Q: The target is the bacterial protein YeeF: MGWSFPKGGGEINGRNYSQHALERMAPDTPEVKATLTSRAIKKAEKLGYKPQIKEFSDFIKKYVDPRNIPPSVIEDAIMNTKKTPGNRSGTYVHETKDVKVIINEAGDVITVIPK

The starting binder is a nanobody, with both chains numbered sequentially: QVQLVESGGGVVQPGRSLRLSCAASGFTFSLYNMGWYRQAPGKQRELVARIDSSGGSTNYADSVKGRFTISRDNSKNTMYLQMNSLKPEDTAVYYCAAGRDIDGYDDFAYWGQGTQVTVSS

Structure prediction before any mutation:
């Protein structure tokens, strides 16, 4: 596993990343998917999804989404595009043809949305 | 399987009201944050209002604050937008969106086909 996604997030080259951002940036390998599946199950249960219904399995499939996005792609988006307001207070979007990067006012990466 | 269907759009005079509805199916509605977006011709899609899964937290675009009210009824799998004091600049296609909270951001993954609202004298 060549990618770290600790619970609570982490720092890369002086920039903080949320746990979810690191998980989506992770390589798409069986080992990564297994770890993310375990986390997704716990999160689905905390959110009230019932384990035996279709919504539970759909949540797991949607949450486990490693896209192998290098930190350089994220930094390029932030440094080389103008930010626009996000859909929650204090969030901003940097968008390239390949990715939307969501940051807060401190410049922390909240999530990434591949295009 | 997931469907979001907007209704309640139409043509109205300035100063009048409309109420939009978004009927949801194919997912556990009460676990999703919801939002209304709008898009006028030649403009980018913009957030109008959003509401969390319980209905306890809402946010509005500055241009609609005090005039529009978002709400939801989880027993009916339906979200609403009450639009009062409508202005010509509110003319747009309005879209219903559903998504989950990801670390303080709404990751809207499901979208309706939209309903037209036209405000003209």
């Amino acid at each position: 596993m060549g990618w770290s996604f600790p619970k609570g997030g982490g720092e890369i080259n002086g920039r903080n990343y949320s746990q979810h951002a690191l998980e989506r940036m992770a390589p798409d390998t069986p080992e990564v998917k297994a770890t993310l599946t375990s986390r997704a199950i716990k999160k689905a249960e905390k959110l009230g999804y019932k384990p035996q219904i279709k919504e539970f399995s759909d949540f797991i499939k949607k949450y486990v989404d490693p896209r192998n996005i290098p930190p350089s792609v994220i930094e390029d988006a932030i440094m080389n595009t103008k930010k626009t307001p996000g859909n929650r207070s204090g969030t901003y979007v940097h968008e390239t043809k390949d990715v939307k990067v969501i940051i807060n006012e401190a410049g922390d990466v909240i999530t990434v949305i591949p295009k | 399987q997931v469907q979001l269907v907007e209704s309640g759009g139409g043509v109205v005079q300035p100063g009048r009201s409309l109420r939009l509805s978004c009927a949801a199916s194919g997912f556990t509605f009460s676990l999703y944050n919801m939002g209304w977006y709008r898009q006028a011709p030649g403009k980018q899609r913009e957030l109008v209002a959003r509401i969390d899964s319980s209905g306890g937290s809402t946010n509005y675009a500055d241009s609609v604050k005090g005039r529009f009210t978002i709400s939801r009824d989880n027993s009916k799998n339906t979200m609403y937008l009450q639009m009062n004091s409508l202005k010509p600049e509110d003319t747009a296609v309005y879209y219903c969106a559903a998504g989950r909270d990801i670390d303080g951001y709404d990751d809207f993954a499901y979208w309706g086909q939209g309903t037209q609202v036209t405000v003209s004298s």

All structures and binding effects here are computed, not measured.

What is the impact of Y32→L with D101→Y? In the binder, Y32 of CDR1 hydrogen-bonds to target Y49, and D101 of CDR3 forms a salt bridge with target R88.

A: Predicted binding strength decreases, and no reliable pose emerges. Leucine lacks the hydroxyl and tyrosine the charge, so either loss could be responsible.

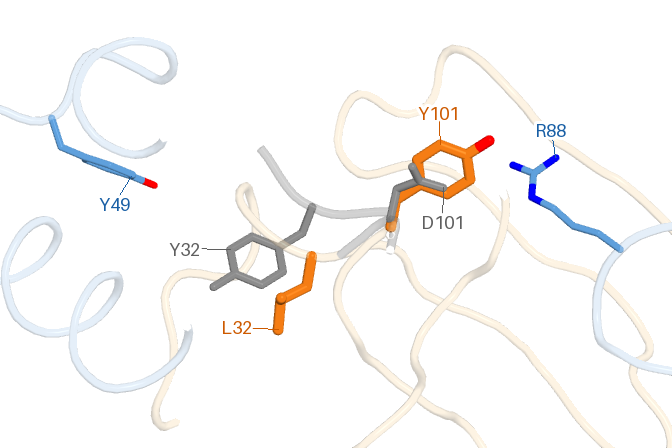
D101→Y and Y32→L near target Y49 and R88, with old side chains gray, new ones orange and target residues blue. Each close-up shows one of several predicted models, with close polar atoms joined by dashes; the text goes by what most predictions agree on, which may be fewer bonds.

Q: Would Y32→F with D103→V loosen the binder's grip? Y32 bonds to target Y49, and D103 of CDR3 hydrogen-bonds to target S18.

A: No, the modelled grip stays about the same, and the parent is kept. F32 rests against target E55 and V103 against target H20, while binder Y105 gains a hydrogen bond to target K100. These contacts may offset those lost.

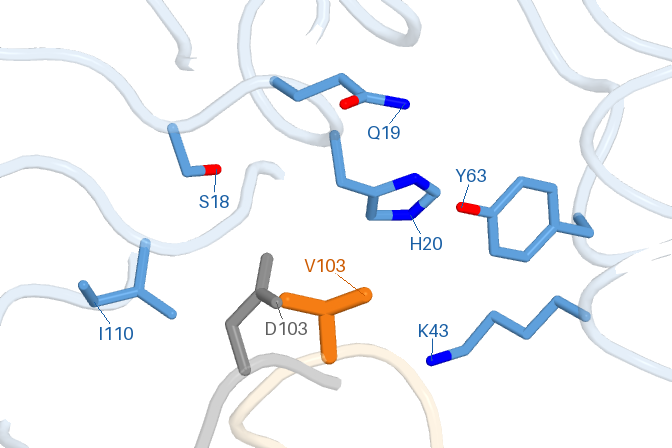
D103→V near target S18, H20 and I110.

Q: Does F27→G with G104→T compromise binding? F27 of CDR1 only grazes target E55, and G104 of CDR3 brushes target R88 and T91.

A: Yes, predicted binding falls, with no dependable placement. Such faint contacts explain little, though both substitutions could alter loop shape.

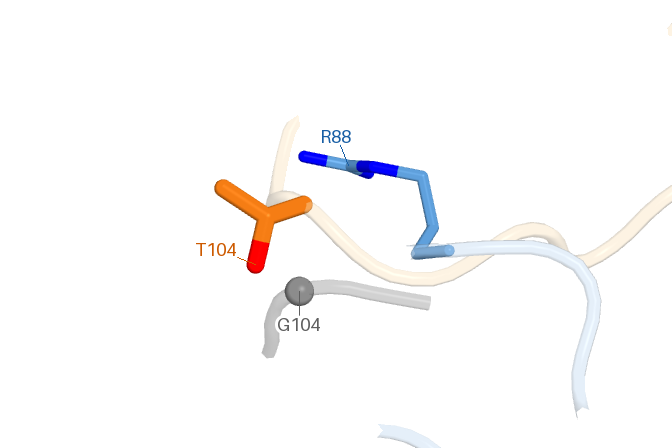
G104→T laid onto the parent's pose beside target R88.

Q: Is binding gained or reduced with R50→E and Y105→N? R50 of CDR2 lies against the like-charged target R88, and Y105 of CDR3 covers target G86, N87, T91 and I102.

A: Reduced, in the prediction, and the pose is uncertain. Glutamate should relieve the repulsion, but losing the tyrosine's broad ring may outweigh that.

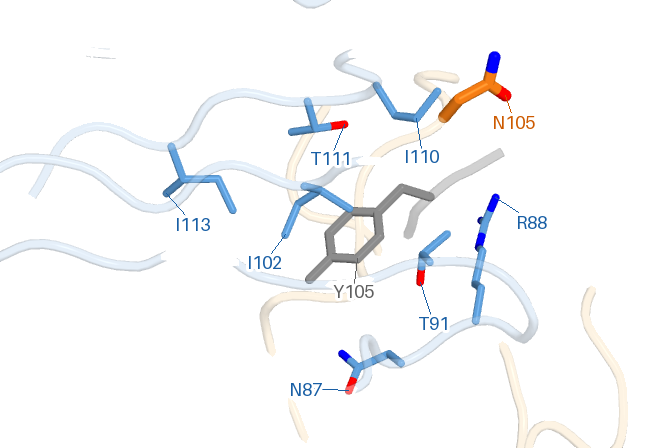
Y105→N near target N87, T91 and I102.

Q: Assess whether R100→P with Y105→D damages binding. R100 of CDR3 touches target Y63 near the positive target R24, and Y105 covers the same patch as before.

A: It does; predicted binding suffers, without a settled pose. Proline may constrain the loop, and aspartate brings charge to a partly nonpolar surface.

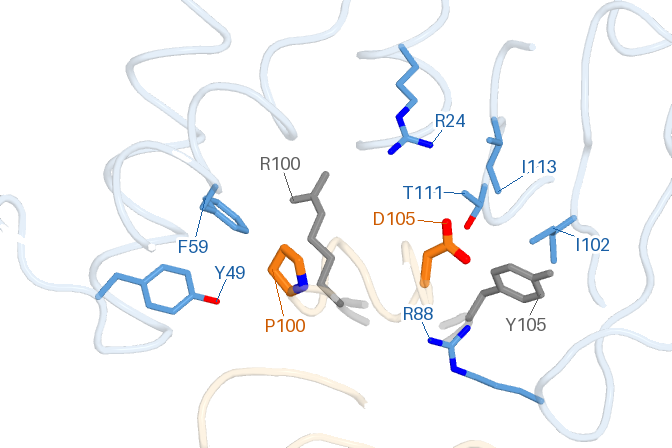
Y105→D and R100→P near target R24, F59, R88 and I102.

Q: Is D103→G with A109→S beneficial, detrimental or neutral? D103 bonds to target S18, and A109 of CDR3 just reaches target K62.

A: Beneficial, by prediction, so this variant becomes the parent. S109 hydrogen-bonds to target K62, while G103 only skims target I110. The added bond or a more flexible, less charged loop could explain the gain.

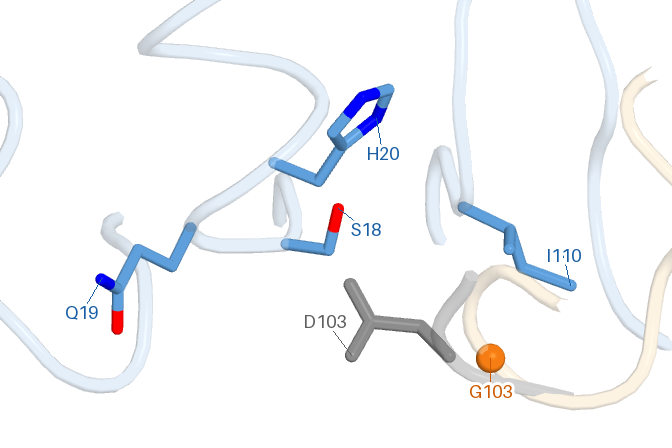
D103→G near target S18, H20 and I110.

Q: What is the impact of R100→L with Y105→D? In this parent, R100 leans on target K62, and Y105's patch includes target V93.

A: Predicted binding strength is essentially unaffected, and the parent stays. L100 meets target D58 and F59, while D105 touches target T111 and makes a backbone hydrogen bond with target R88. Leucine's nonpolar packing may compensate for the missing ring.

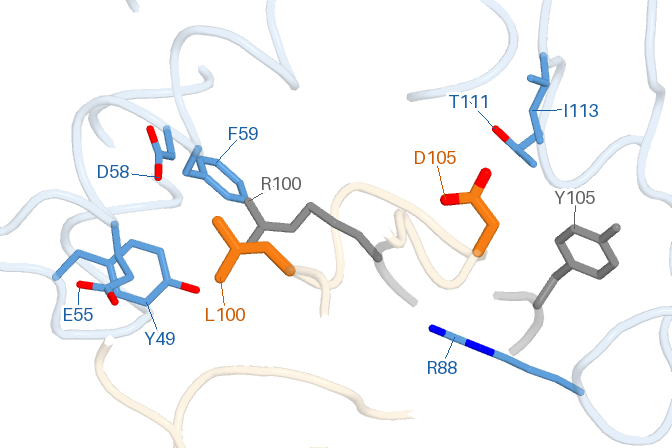
Y105→D and R100→L near target D58, F59, R88 and T111.

Q: Would G26→Y with D106→Q loosen the grip? G26 of CDR1 grazes target K54. D106 of CDR3 has a backbone hydrogen bond with target N87 and a salt bridge with target R88.

A: Yes, the expected grip loosens greatly, leaving no trustworthy pose. Neutral glutamine cannot keep the salt bridge, a plausible cause, though tyrosine could also distort CDR1.

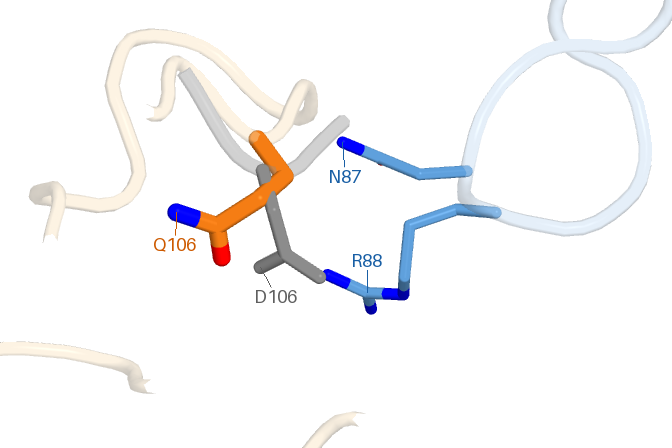
D106→Q laid onto the parent's pose beside target N87 and R88.

Q: Does I102→E with Y105→V compromise binding? Binder I102, in CDR3, sits against target H20 and T111, and Y105 spans the patch around target V93.

A: Yes, severely in the prediction, and placement is unresolved. Charging one packing side chain and shrinking another probably weakens CDR3's hydrophobic contact.

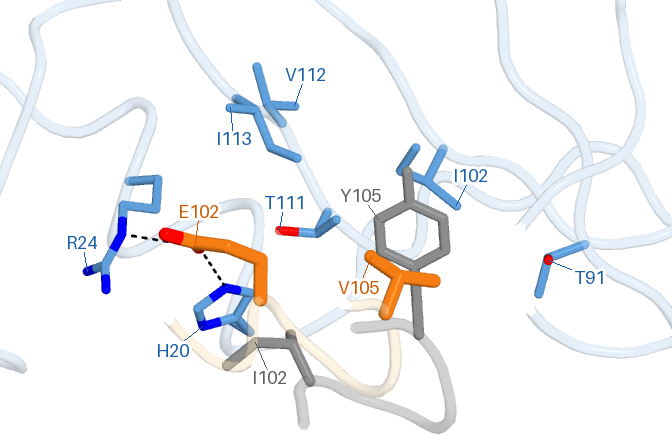
Y105→V and I102→E near target H20, I102 and T111.

Q: Is binding gained or reduced with F27→Y and F108→S? F27 now has no consistent target contact, and F108 of CDR3 lightly touches target N87.

A: Predicted binding is sharply reduced, with no clear pose. The contacts don't explain this; one or both phenylalanines may support the binder's own loops.

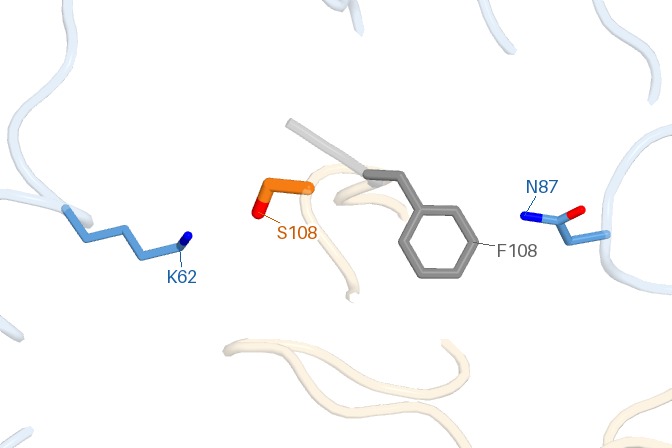
F108→S near target K62 and N87.

Q: Assess whether D101→Y with Y105→F damages binding. D101 pairs with target R88, and Y105 lies across target N87 and the neighboring strands.

A: It does; computed binding suffers heavily, and the pose is unreliable. Phenylalanine keeps the ring, and both variants carrying D101→Y fare poorly, which suggests the salt bridge matters. Y105's hydroxyl may matter too.

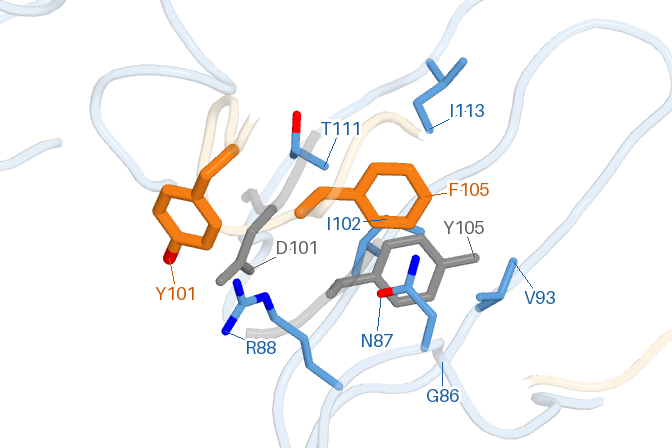
Y105→F and D101→Y near target N87, R88 and V93.

Q: Choose a label for R50→D with D106→L: beneficial, detrimental or neutral. Both old residues contact target R88, R50 with like charge and D106 with opposite charge.

A: Strongly detrimental, as modelled, with no convincing placement. An acid at position 50 apparently cannot replace D106's salt bridge, and losing R50's packing may add to the cost.

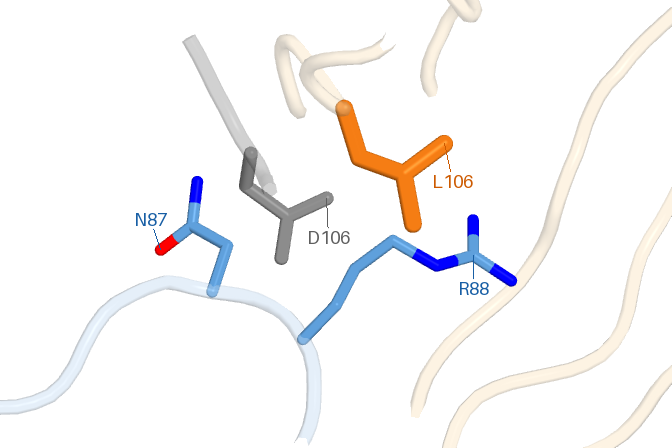
D106→L beside target N87 and R88.

Q: Identify the impact of D107→P with S109→T. In CDR3, D107 forms a salt bridge with target R24, and S109 hydrogen-bonds to target K62.

A: Predicted binding strength drops steeply, and no firm pose results. Proline removes a charge and restricts the backbone, which seems more disruptive than threonine's extra methyl, but their effects aren't separated.

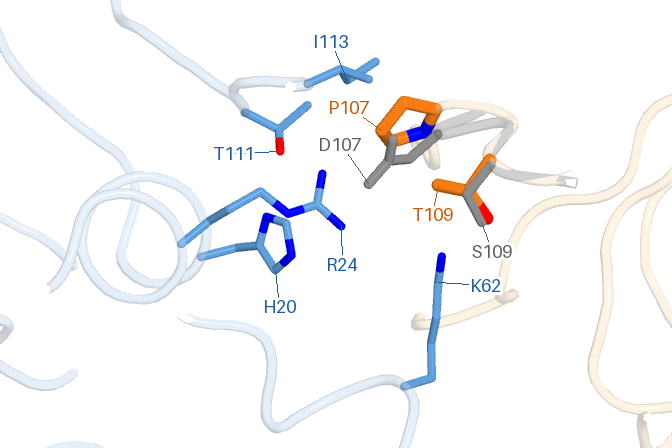
D107→P and S109→T laid onto the parent's pose near target R24 and K62.

Q: Would Y105→E with S109→A loosen the grip? Y105 reaches from target G86 and N87 to target V93 and I102, and S109 bonds to target K62.

A: Yes, the modelled grip loosens. E105 touches target I102 and I113, while A109 makes no lasting contact. D106 loses its backbone bond with target N87, and D107 its bridge to target R24, suggesting that the disturbance spreads along CDR3.

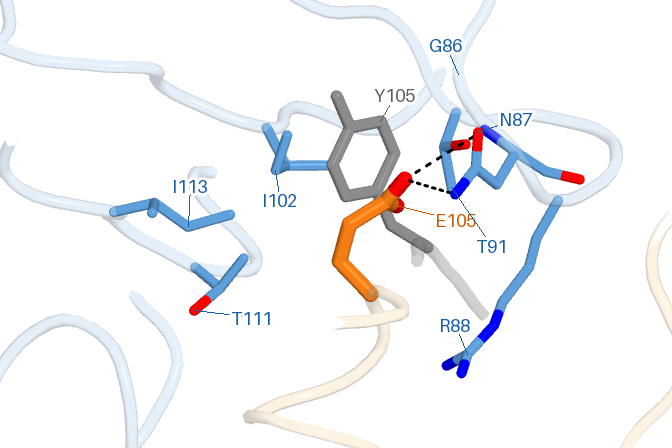
Y105→E near target N87, I102 and I113.

Q: Does R100→L with Y105→G compromise binding relative to the parent? R100 rests on target K62, and Y105 on the patch around target I102.

A: Yes, predicted binding weakens, and the pose is in doubt. Since the same leucine with D105 matches the parent, glycine is the likely liability, offering no side chain and more flexibility.

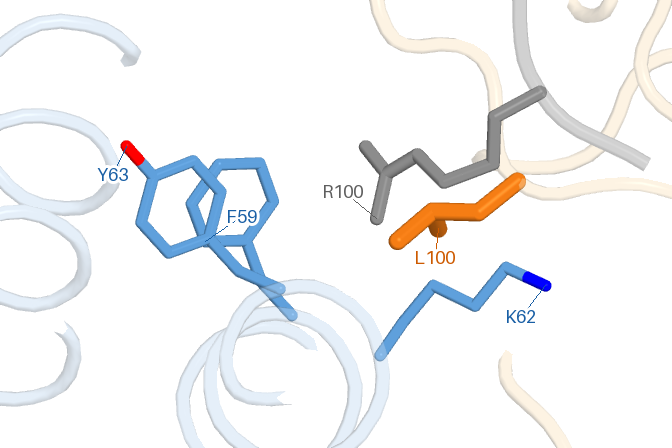
R100→L laid onto the parent's pose near target F59, K62 and Y63.

Q: Is binding gained or reduced with T28→I and R100→L? T28 of CDR1 touches target E55, and R100 touches target K62.

A: Gained, by a large predicted margin, and both substitutions are kept. I28 nestles against target I53 and E55, with a backbone hydrogen bond to the latter. Binder L100 and I102 both meet target F59, and Y32 hydrogen-bonds to target E55, although D107 loses its bridge to target R24. Nonpolar side chains probably suit target I53 and F59, and removing arginine may ease repulsion near target K62. Neither substitution earns the credit alone.

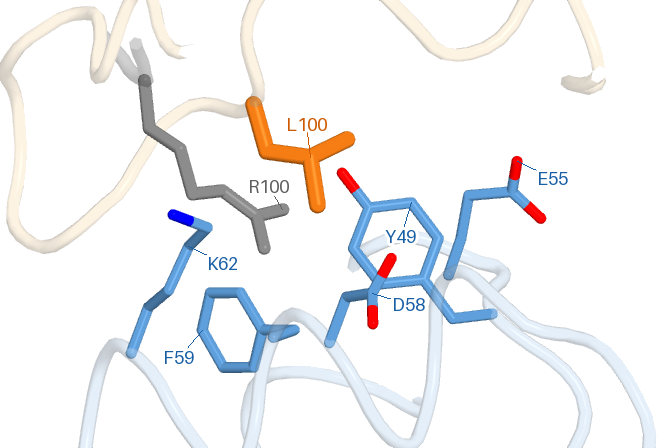
R100→L near target E55, F59 and K62.

Q: Which variant ranks best overall?

A: The one carrying T28→I, R100→L, D103→G and A109→S. It is predicted to bind far better than the start, with moderate confidence in its interface.

Its sequence is: QVQLVESGGGVVQPGRSLRLSCAASGFIFSLYNMGWYRQAPGKQRELVARIDSSGGSTNYADSVKGRFTISRDNSKNTMYLQMNSLKPEDTAVYYCAAGLDIGGYDDFSYWGQGTQVTVSS

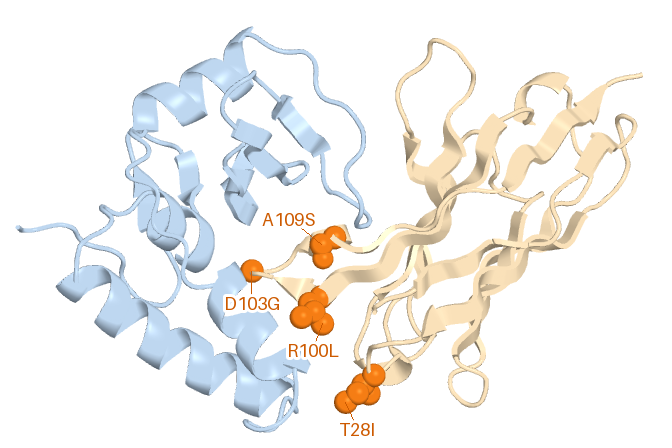
The whole final complex, with the target pale blue, the binder pale orange and side chains that differ from the start as orange spheres.

Q: What does this target want from a binder?

A: The predictions favor a hold on two regions. Around the target helix bearing E55, F59 and K62, they favor nonpolar side chains at binder positions 28, 100 and 102. Polar contacts flank these, with Y32 bonding to target E55, D107 pairing with target K62 and Y110 bonding to target K54.

At the target loop bearing N87 and R88, they favor acids at binder positions 101 and 106 to pair with the arginine. Tyrosine at 105 links this loop to target I102, T111 and I113, though aspartate is tolerated alongside L100.

They disfavor variants that remove those acids, put proline in CDR3, charge binder position 102 or replace F27 or F108. Every variant changes two residues, so these preferences for single positions remain inferences.